# A nanobody against the helices and strands of a PIN domain

The site on this PIN domain-containing protein from Pseudomonadota posed a mixed chemical problem. Hydrophobic side chains on its helices and strands lay among lysines, so a binder had to cover a greasy surface while accommodating positive charge. All structures and outcomes described here were predicted by computation, and none was measured in an assay.

Target sequence: MKFNPSHAVVDADVARASGGSDHPISKSSREVLLGIKNCNIEVVFCPILLSEWKKHKSLFATQWLSSMVAKKKFRVIPSNAITTHEIEKAGLSEVDKGVALKDAHVVDIALSTGNFIASNDKTARSVFSNIANVSPLLQDLIWIVPSEDSEKLIAVFSEGGYTPKSWLIRAA

Starting nanobody: QVQLVESGGGLVQPGGRLRLSCAASGFTSDIDYVQWYRQSPGTERELVAAILDFPDILDYGDSVKGRFTISRDNAKTTVYLEMNSLKPEDTATYYCSAVGKYGTYWGRGTQVTVSS

Modelled complex:
């Protein structure tokens, strides 16, 4: 499957991690943001996610978001109840439900726009991978973890390669 | 529930000015992104101006840059559109919009008519 998303949902933990340090997590988080910008991908928010970004105001993420607005590659849409319904039906433990519900709004707006999520939250990713095994609605999510995927991410963004299988939520 | 009420529209001569207000009530604490749109009969809605508190950005449609100014009161419950040097092409119903948890909220609109 060729990697060519039109929209991206970026979790607030990526914006928080994108600060100015040379730490690998910070660098990979900035690289995801720069890749989204350079590929003219539209970043999508809901009110909750925008508030979370506002709370975690790194200078880099603020400047990046400002540039996306200026490029007209910024959109705010409502979340909905679709992901919450899928979480409730999935037969999860109460702990795993709590993990998934915390990020349901991120998944909602991804499902509405193009199934592309960037987040460093590996625990949430694992729970949503399990949900995708029983939910056709979530089966096509692409969820990258910048802190682990940065080398593949740079190559795929700059060269227009195929989506790595490990990025698919159902690949596990 | 968020309710948006526009006011300040009316009839004005070319070159005139108007100030539109969008008053928000209800659950408004999550509303940082507010937009003004306009629509003439038979056309799609057109973005006129947007205000985004984070990042601190003001955005304008190309046809209104330099003539219109969007602003927000300190309590962040009212958004204004100052409209100067009005032209017949500005004739439209003006709507304010905000994105909420369960949908996009739209006001009922306020009519602006620019004619001799």
């Amino acid at each position: 499957m060729k990697f060519n998303p039109s929209h991206a949902v970026v979790d607030a933990d990526v914006a928080r991690a994108s600060g100015g340090s040379d730490h690998p997590i910070s660098k990979s988080s900035r690289e995801v943001l720069l890749g989204i910008k350079n590929c003219n991908i539209e970043v999508v928010f809901c009110p909750i996610l925008l508030s979370e970004w506002k709370k975690h105001k790194s200078l880099f993420a603020t400047q990046w978001l400002s540039s996306m607005v200026a490029k007209k590659k910024f959109r705010v849409i409502p979340s909905n109840a679709i992901t919450t319904h899928e979480i409730e039906k999935a037969g999860l433990s109460e702990v795993d439900k709590g993990v998934a519900l915390k990020d349901a709004h991120v998944v909602d707006i991804a499902l509405s726009t193009g199934n592309f999520i960037a987040s460093n939250d590996k625990t949430a990713r694992s729970v949503f991978s399990n949900i995708a095994n029983v939910s056709p609605l979530l089966q096509d999510l692409i969820w990258i973890v910048p802190s682990e995927d940065s080398e593949k991410l740079i190559a795929v963004f700059s060269e227009g390669g195929y989506t790595p299988k490990s990025w698919l939520i159902r690949a596990a | 529930q968020v309710q948006l009420v526009e006011s300040g529209g009316g009839l004005v001569q070319p070159g005139g000015r108007l100030r539109l207000s969008c008053a928000a009530s209800g659950f408004t604490s999550d509303i940082d992104y507010v937009q003004w749109y306009r629509q003439s009969p038979g056309t799609e809605r057109e973005l006129v101006a947007a205000i985004l508190d984070f990042p601190d950005i003001l955005d304008y449609g190309d046809s209104v840059k330099g003539r219109f100014t969007i602003s927000r009161d300190n309590a962040k419950t009212t958004v204004y559109l100052e409209m100067n040097s009005l032209k017949p092409e500005d004739t439209a119903t003006y709507y304010c919009s905000a994105v909420g948890k369960y949908g996009t909220y739209w006001g009922r609109g306020t009519q602006v008519t620019v004619s001799s």

Numbering is sequential along each chain, not by an antibody scheme. All substitutions were in the nanobody, and each step was built on and compared with the current lead, the best design up to that point.

## CDR3 around target P78

Step 1, G103L in CDR3, came out far ahead in the prediction and became the current lead. Leucine, like glycine, only grazed target P78, although nanobody P55 gained contact with target V69. Direct packing explained little, and replacing a flexible glycine may instead have steadied the loop.

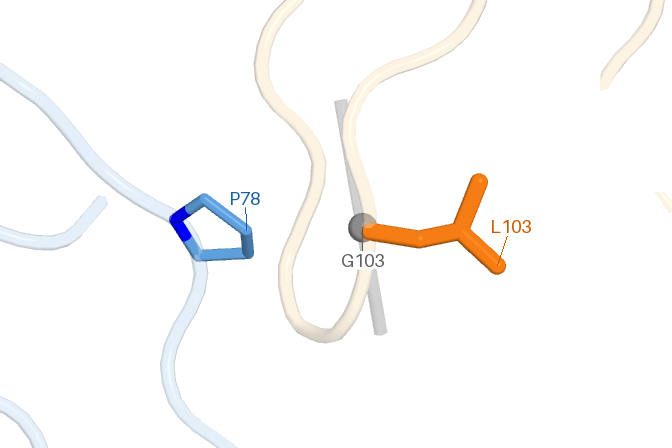
G103L beside target P78, with the old side chain in gray, the new one in orange and target residues in blue. The close-ups each come from a single predicted structure, whose polar contacts are dashed; the description keeps to bonds found in a majority of the models.

Step 2 paired V99I with L103R and moved ahead again, so both were carried forward. Isoleucine covered the same target patch as valine (P47, V76, I77 and P78), and arginine still only brushed P78. The contacts did not reveal which substitution helped.

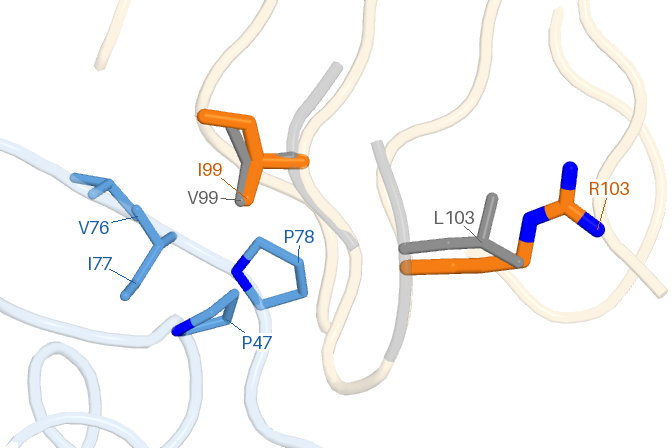
V99I and L103R with target P47, V76, I77 and P78.

## The loops along the helical face

With D32N, I99V and K101R, step 3 drew about level, leaving the current lead in place. In CDR1, N32 met target P47 and L50 and hydrogen-bonded to S51, whereas aspartate had made no lasting contact. V99 kept its patch, and R101 added a hydrogen bond with target S79. Losses in CDR2, where P55 left target V69 and F74 and I57 also left F74, may have offset these gains.

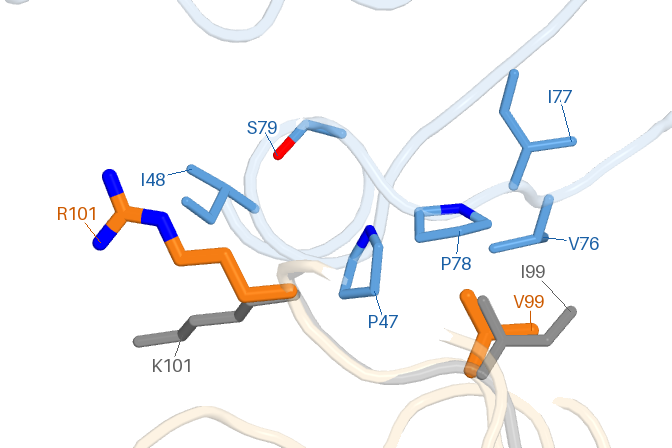
I99V and K101R with target P47, I48 and V76 to S79.

I57Y, in step 4, came out behind. This CDR2 isoleucine had rested on target V69 and F74, but tyrosine retained only V69. The larger, flat ring probably fitted this hydrophobic spot less well.

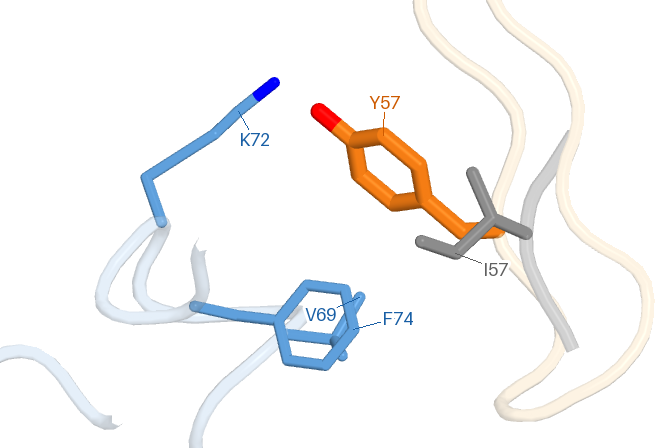
I57Y with target V69, K72 and F74.

Step 5 combined F54L and K101R, with no appreciable change in the prediction, and was not adopted. Leucine in CDR2 kept target W53, K54 and K57, exchanging L65 for L50, while arginine reproduced the lysine's contacts. Nanobody D32 gained a salt bridge to target K54, but P55 lost its hydrophobic partners.

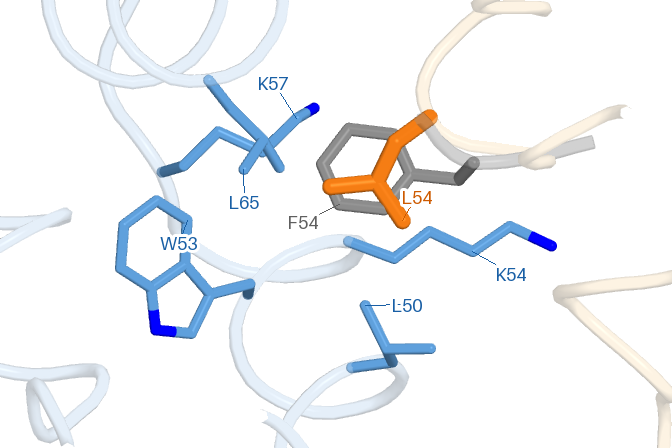
F54L with target L50, W53, K54, K57 and L65.

## CDR3 beside target I48 and S79

K101N, Y102F and T104A together put step 6 far behind. K101 had lain against target I48 and shared a backbone hydrogen bond with S79, Y102 had contacted I48, S79 and N80, and T104 had skimmed P78. The variant could not be placed reliably on the target, and no single substitution could be blamed.

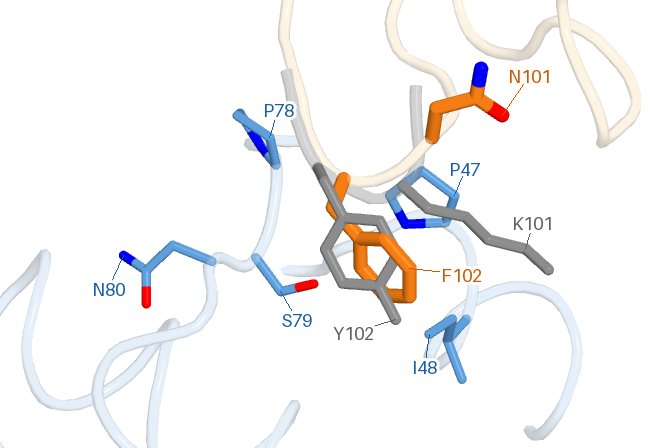
Y102F and K101N with target P47, I48, P78, S79 and N80.

Step 7, D30R with R103W, also fell behind. CDR1 position 30, previously without a stable partner, now held a positive charge near target K54, which was probably unfavorable. Tryptophan scarcely reached target P78 despite its size, and Y102 slipped off target S79. Either substitution could have been responsible.

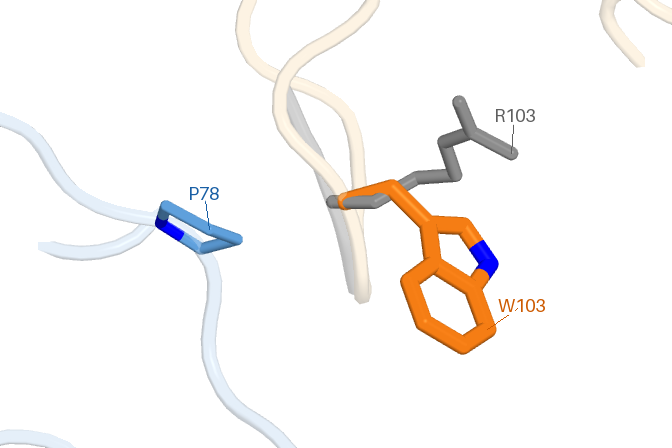
R103W beside target P78.

R103G left step 8 far behind in the prediction. Glycine made only glancing contact with target P78 and S79, and arginine had made little more. Together with step 1, this isolated glycine as a poor choice here, perhaps because of its flexibility rather than any lost packing.

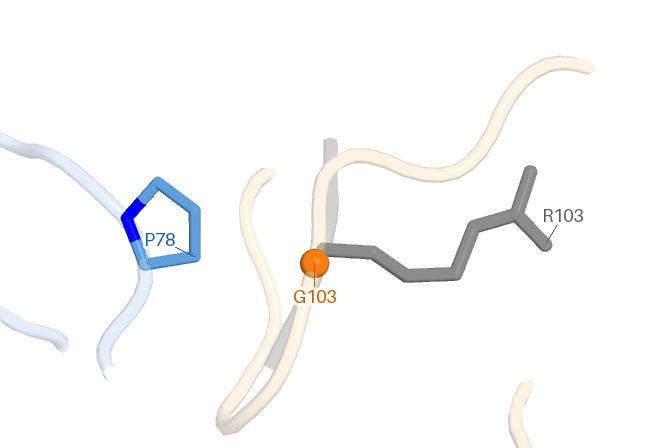
R103G beside target P78.

## CDR2 and its neighboring loops

Step 9 brought together D32N, F54L and I99V, came out ahead and became the current lead. N32 settled against target L50, and V99 preserved the contacts of isoleucine. L54 retained target W53, K54 and L65, added L50 and formed a backbone-mediated hydrogen bond with K57. Nearby, nanobody D53 gained a salt bridge to target K54 and Y33 reached target F74, although P55 lost L65, V69 and F74. Each substitution had already appeared in a level step, so the benefit may have depended on their combination.

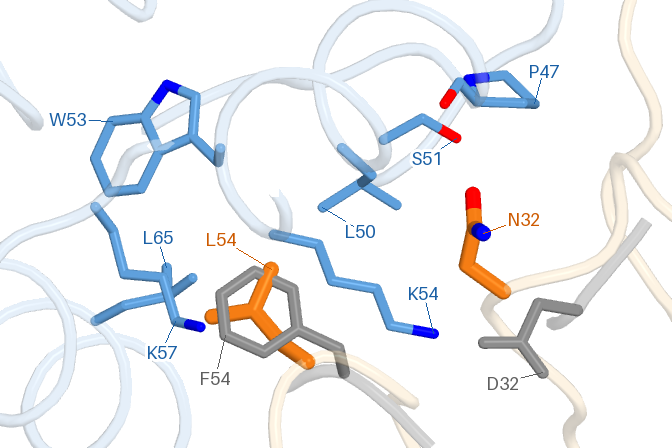
F54L and D32N with target P47, L50, S51, W53, K54, K57 and L65.

P55S sent step 10 far behind. Proline had rested on target T62, whereas the serine variant had no dependable modelled pose. Because proline restricts the backbone, its ring may have held CDR2 in a shape suited to the helices.

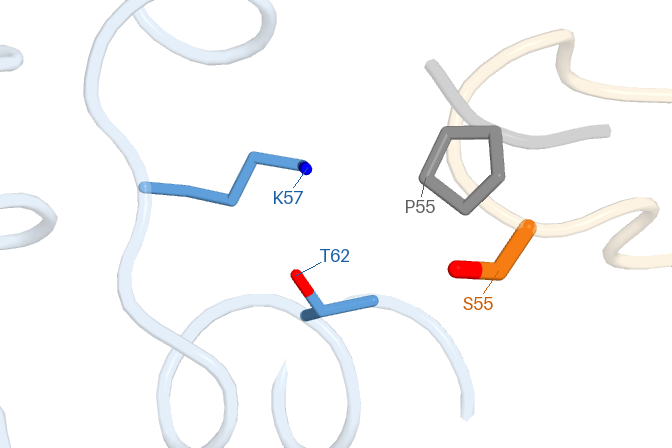
P55S with target K57 and T62.

In step 11, L54I and L58T came out behind. Isoleucine touched target K54 and K57 but gave up L50, W53, L65 and the hydrogen bond. Position 58 stayed at the fringe of target V69. Reduced hydrophobic coverage was a plausible cause, but the two substitutions were not separated.

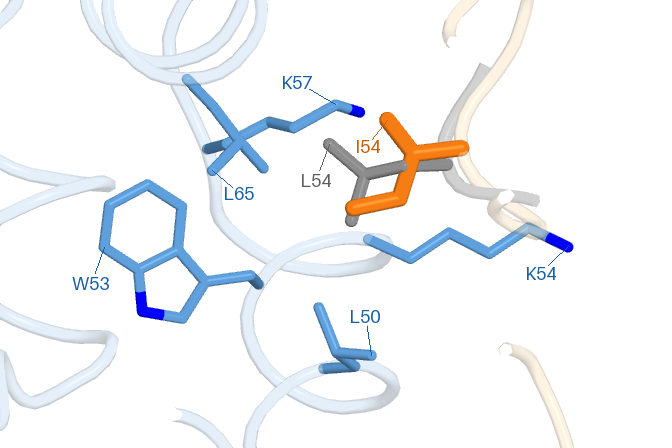
L54I with target L50, W53, K54, K57 and L65.

The prediction placed step 12, Y102K in CDR3, behind the current lead. Both side chains only brushed target P78 and S79 in this background. Nanobody L54 lost target L65 while D59 gained packing against target K72, giving no clear explanation for the decline.

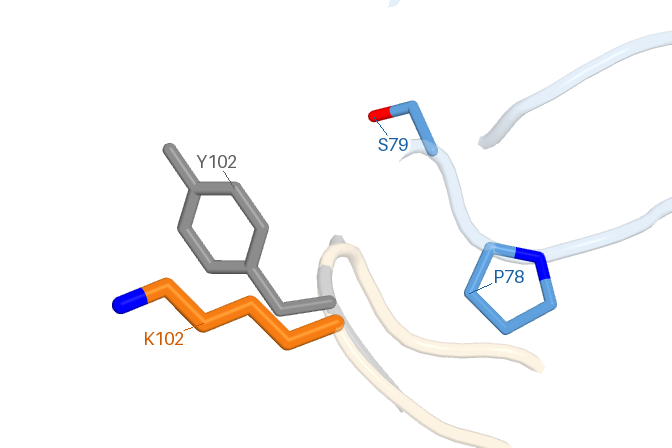
Y102K with target P78 and S79.

L52I left step 13 about even and was not retained. Isoleucine kept target L50 and F74 and traded L65 for V69, suggesting that this CDR2 position accepted either aliphatic shape.

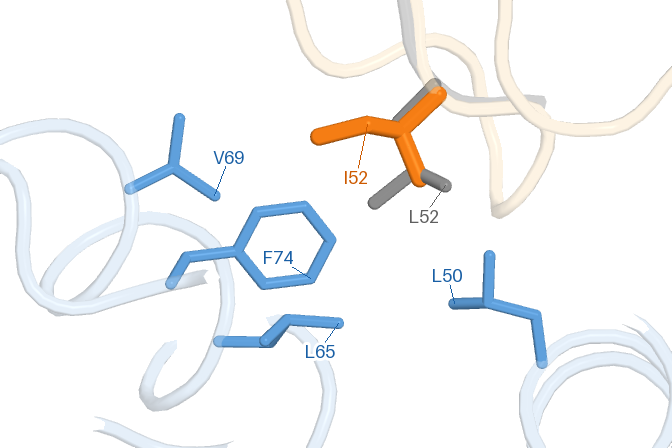
L52I with target L50, L65, V69 and F74.

## Position 101 and the aliphatic residues of CDR2

Step 14 tested K101R alone and ended in a near tie, so lysine stayed. Arginine preserved the packing on target I48 and the backbone pairing with S79. It added another hydrogen bond with S79 while L54 lost target L65, for no net predicted benefit.

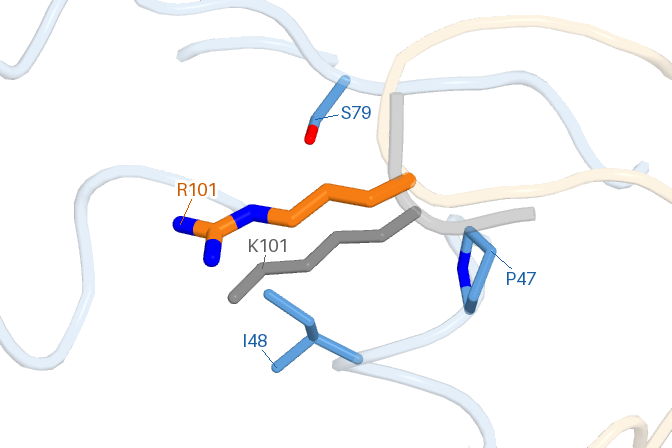
K101R with target P47, I48 and S79.

With K101Y, step 15 came out behind. Tyrosine kept the target I48 contact and the backbone bond, and also leaned on S79. The contacts therefore did not account for the loss, although a flexible, positively charged side chain may have suited the position better than a ring.

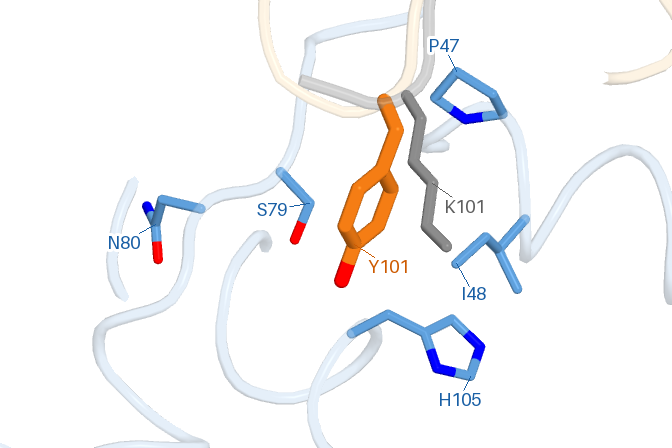
K101Y with target P47, I48, S79, N80 and H105.

L52I, L54I and K101R held step 16 roughly level, and the current lead stood. I52 touched target V69 and F74 but no longer L50 or L65, which I54 covered along with K57. I54 lost target W53, K54 and the hydrogen bond, while R101 behaved as in step 14. Isoleucine at 54 was thus tolerated in this setting, cautioning against blaming it alone for step 11.

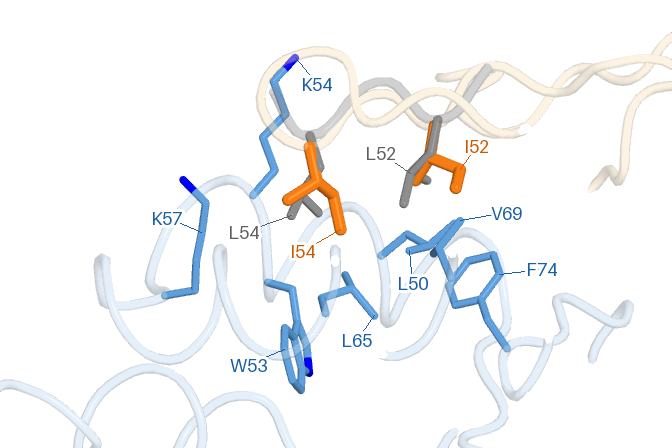
L54I and L52I with target L50, W53, K54, K57, L65, V69 and F74.

## The interface as a whole

The best design overall came from step 9. It differed from the start by D32N, F54L and G103R and came out far ahead of it, with a confidently predicted interface.

Final nanobody: QVQLVESGGGLVQPGGRLRLSCAASGFTSDINYVQWYRQSPGTERELVAAILDLPDILDYGDSVKGRFTISRDNAKTTVYLEMNSLKPEDTATYYCSAVGKYRTYWGRGTQVTVSS

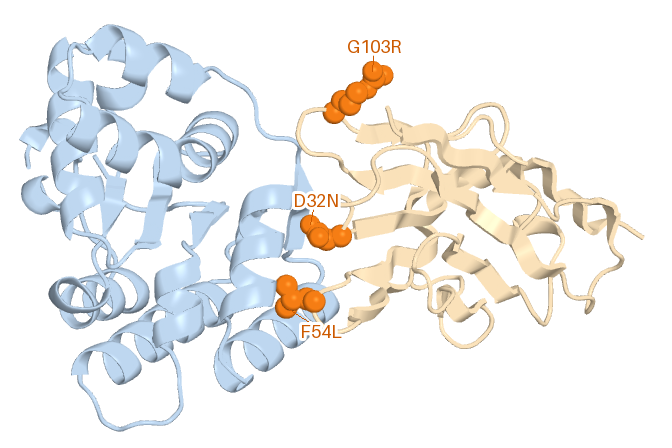
The final complex, with the target in pale blue, the nanobody in pale orange and side chains that differ from the start as orange spheres.

The predictions favored aliphatic CDR2 side chains over the target's L50, W53, L65, V69 and F74: leucine or isoleucine at 52, leucine at 54 and isoleucine at 57, with proline at 55. In CDR1, N32 met target L50 and Y33 covered target F74 and V76. Acidic D53 and D59 paired with target K54 and K72, although neither was varied.

In CDR3, the predictions favored valine or isoleucine at 99 against target P47 and V76 to P78, lysine or arginine at 101 beside target I48 and S79, tyrosine at 102 and arginine at 103. They disfavored glycine at 103 and serine at 55 most strongly among single substitutions, followed by tyrosine at 57 or 101 and lysine at 102. More tentatively, they argued against adding positive charge near target K54.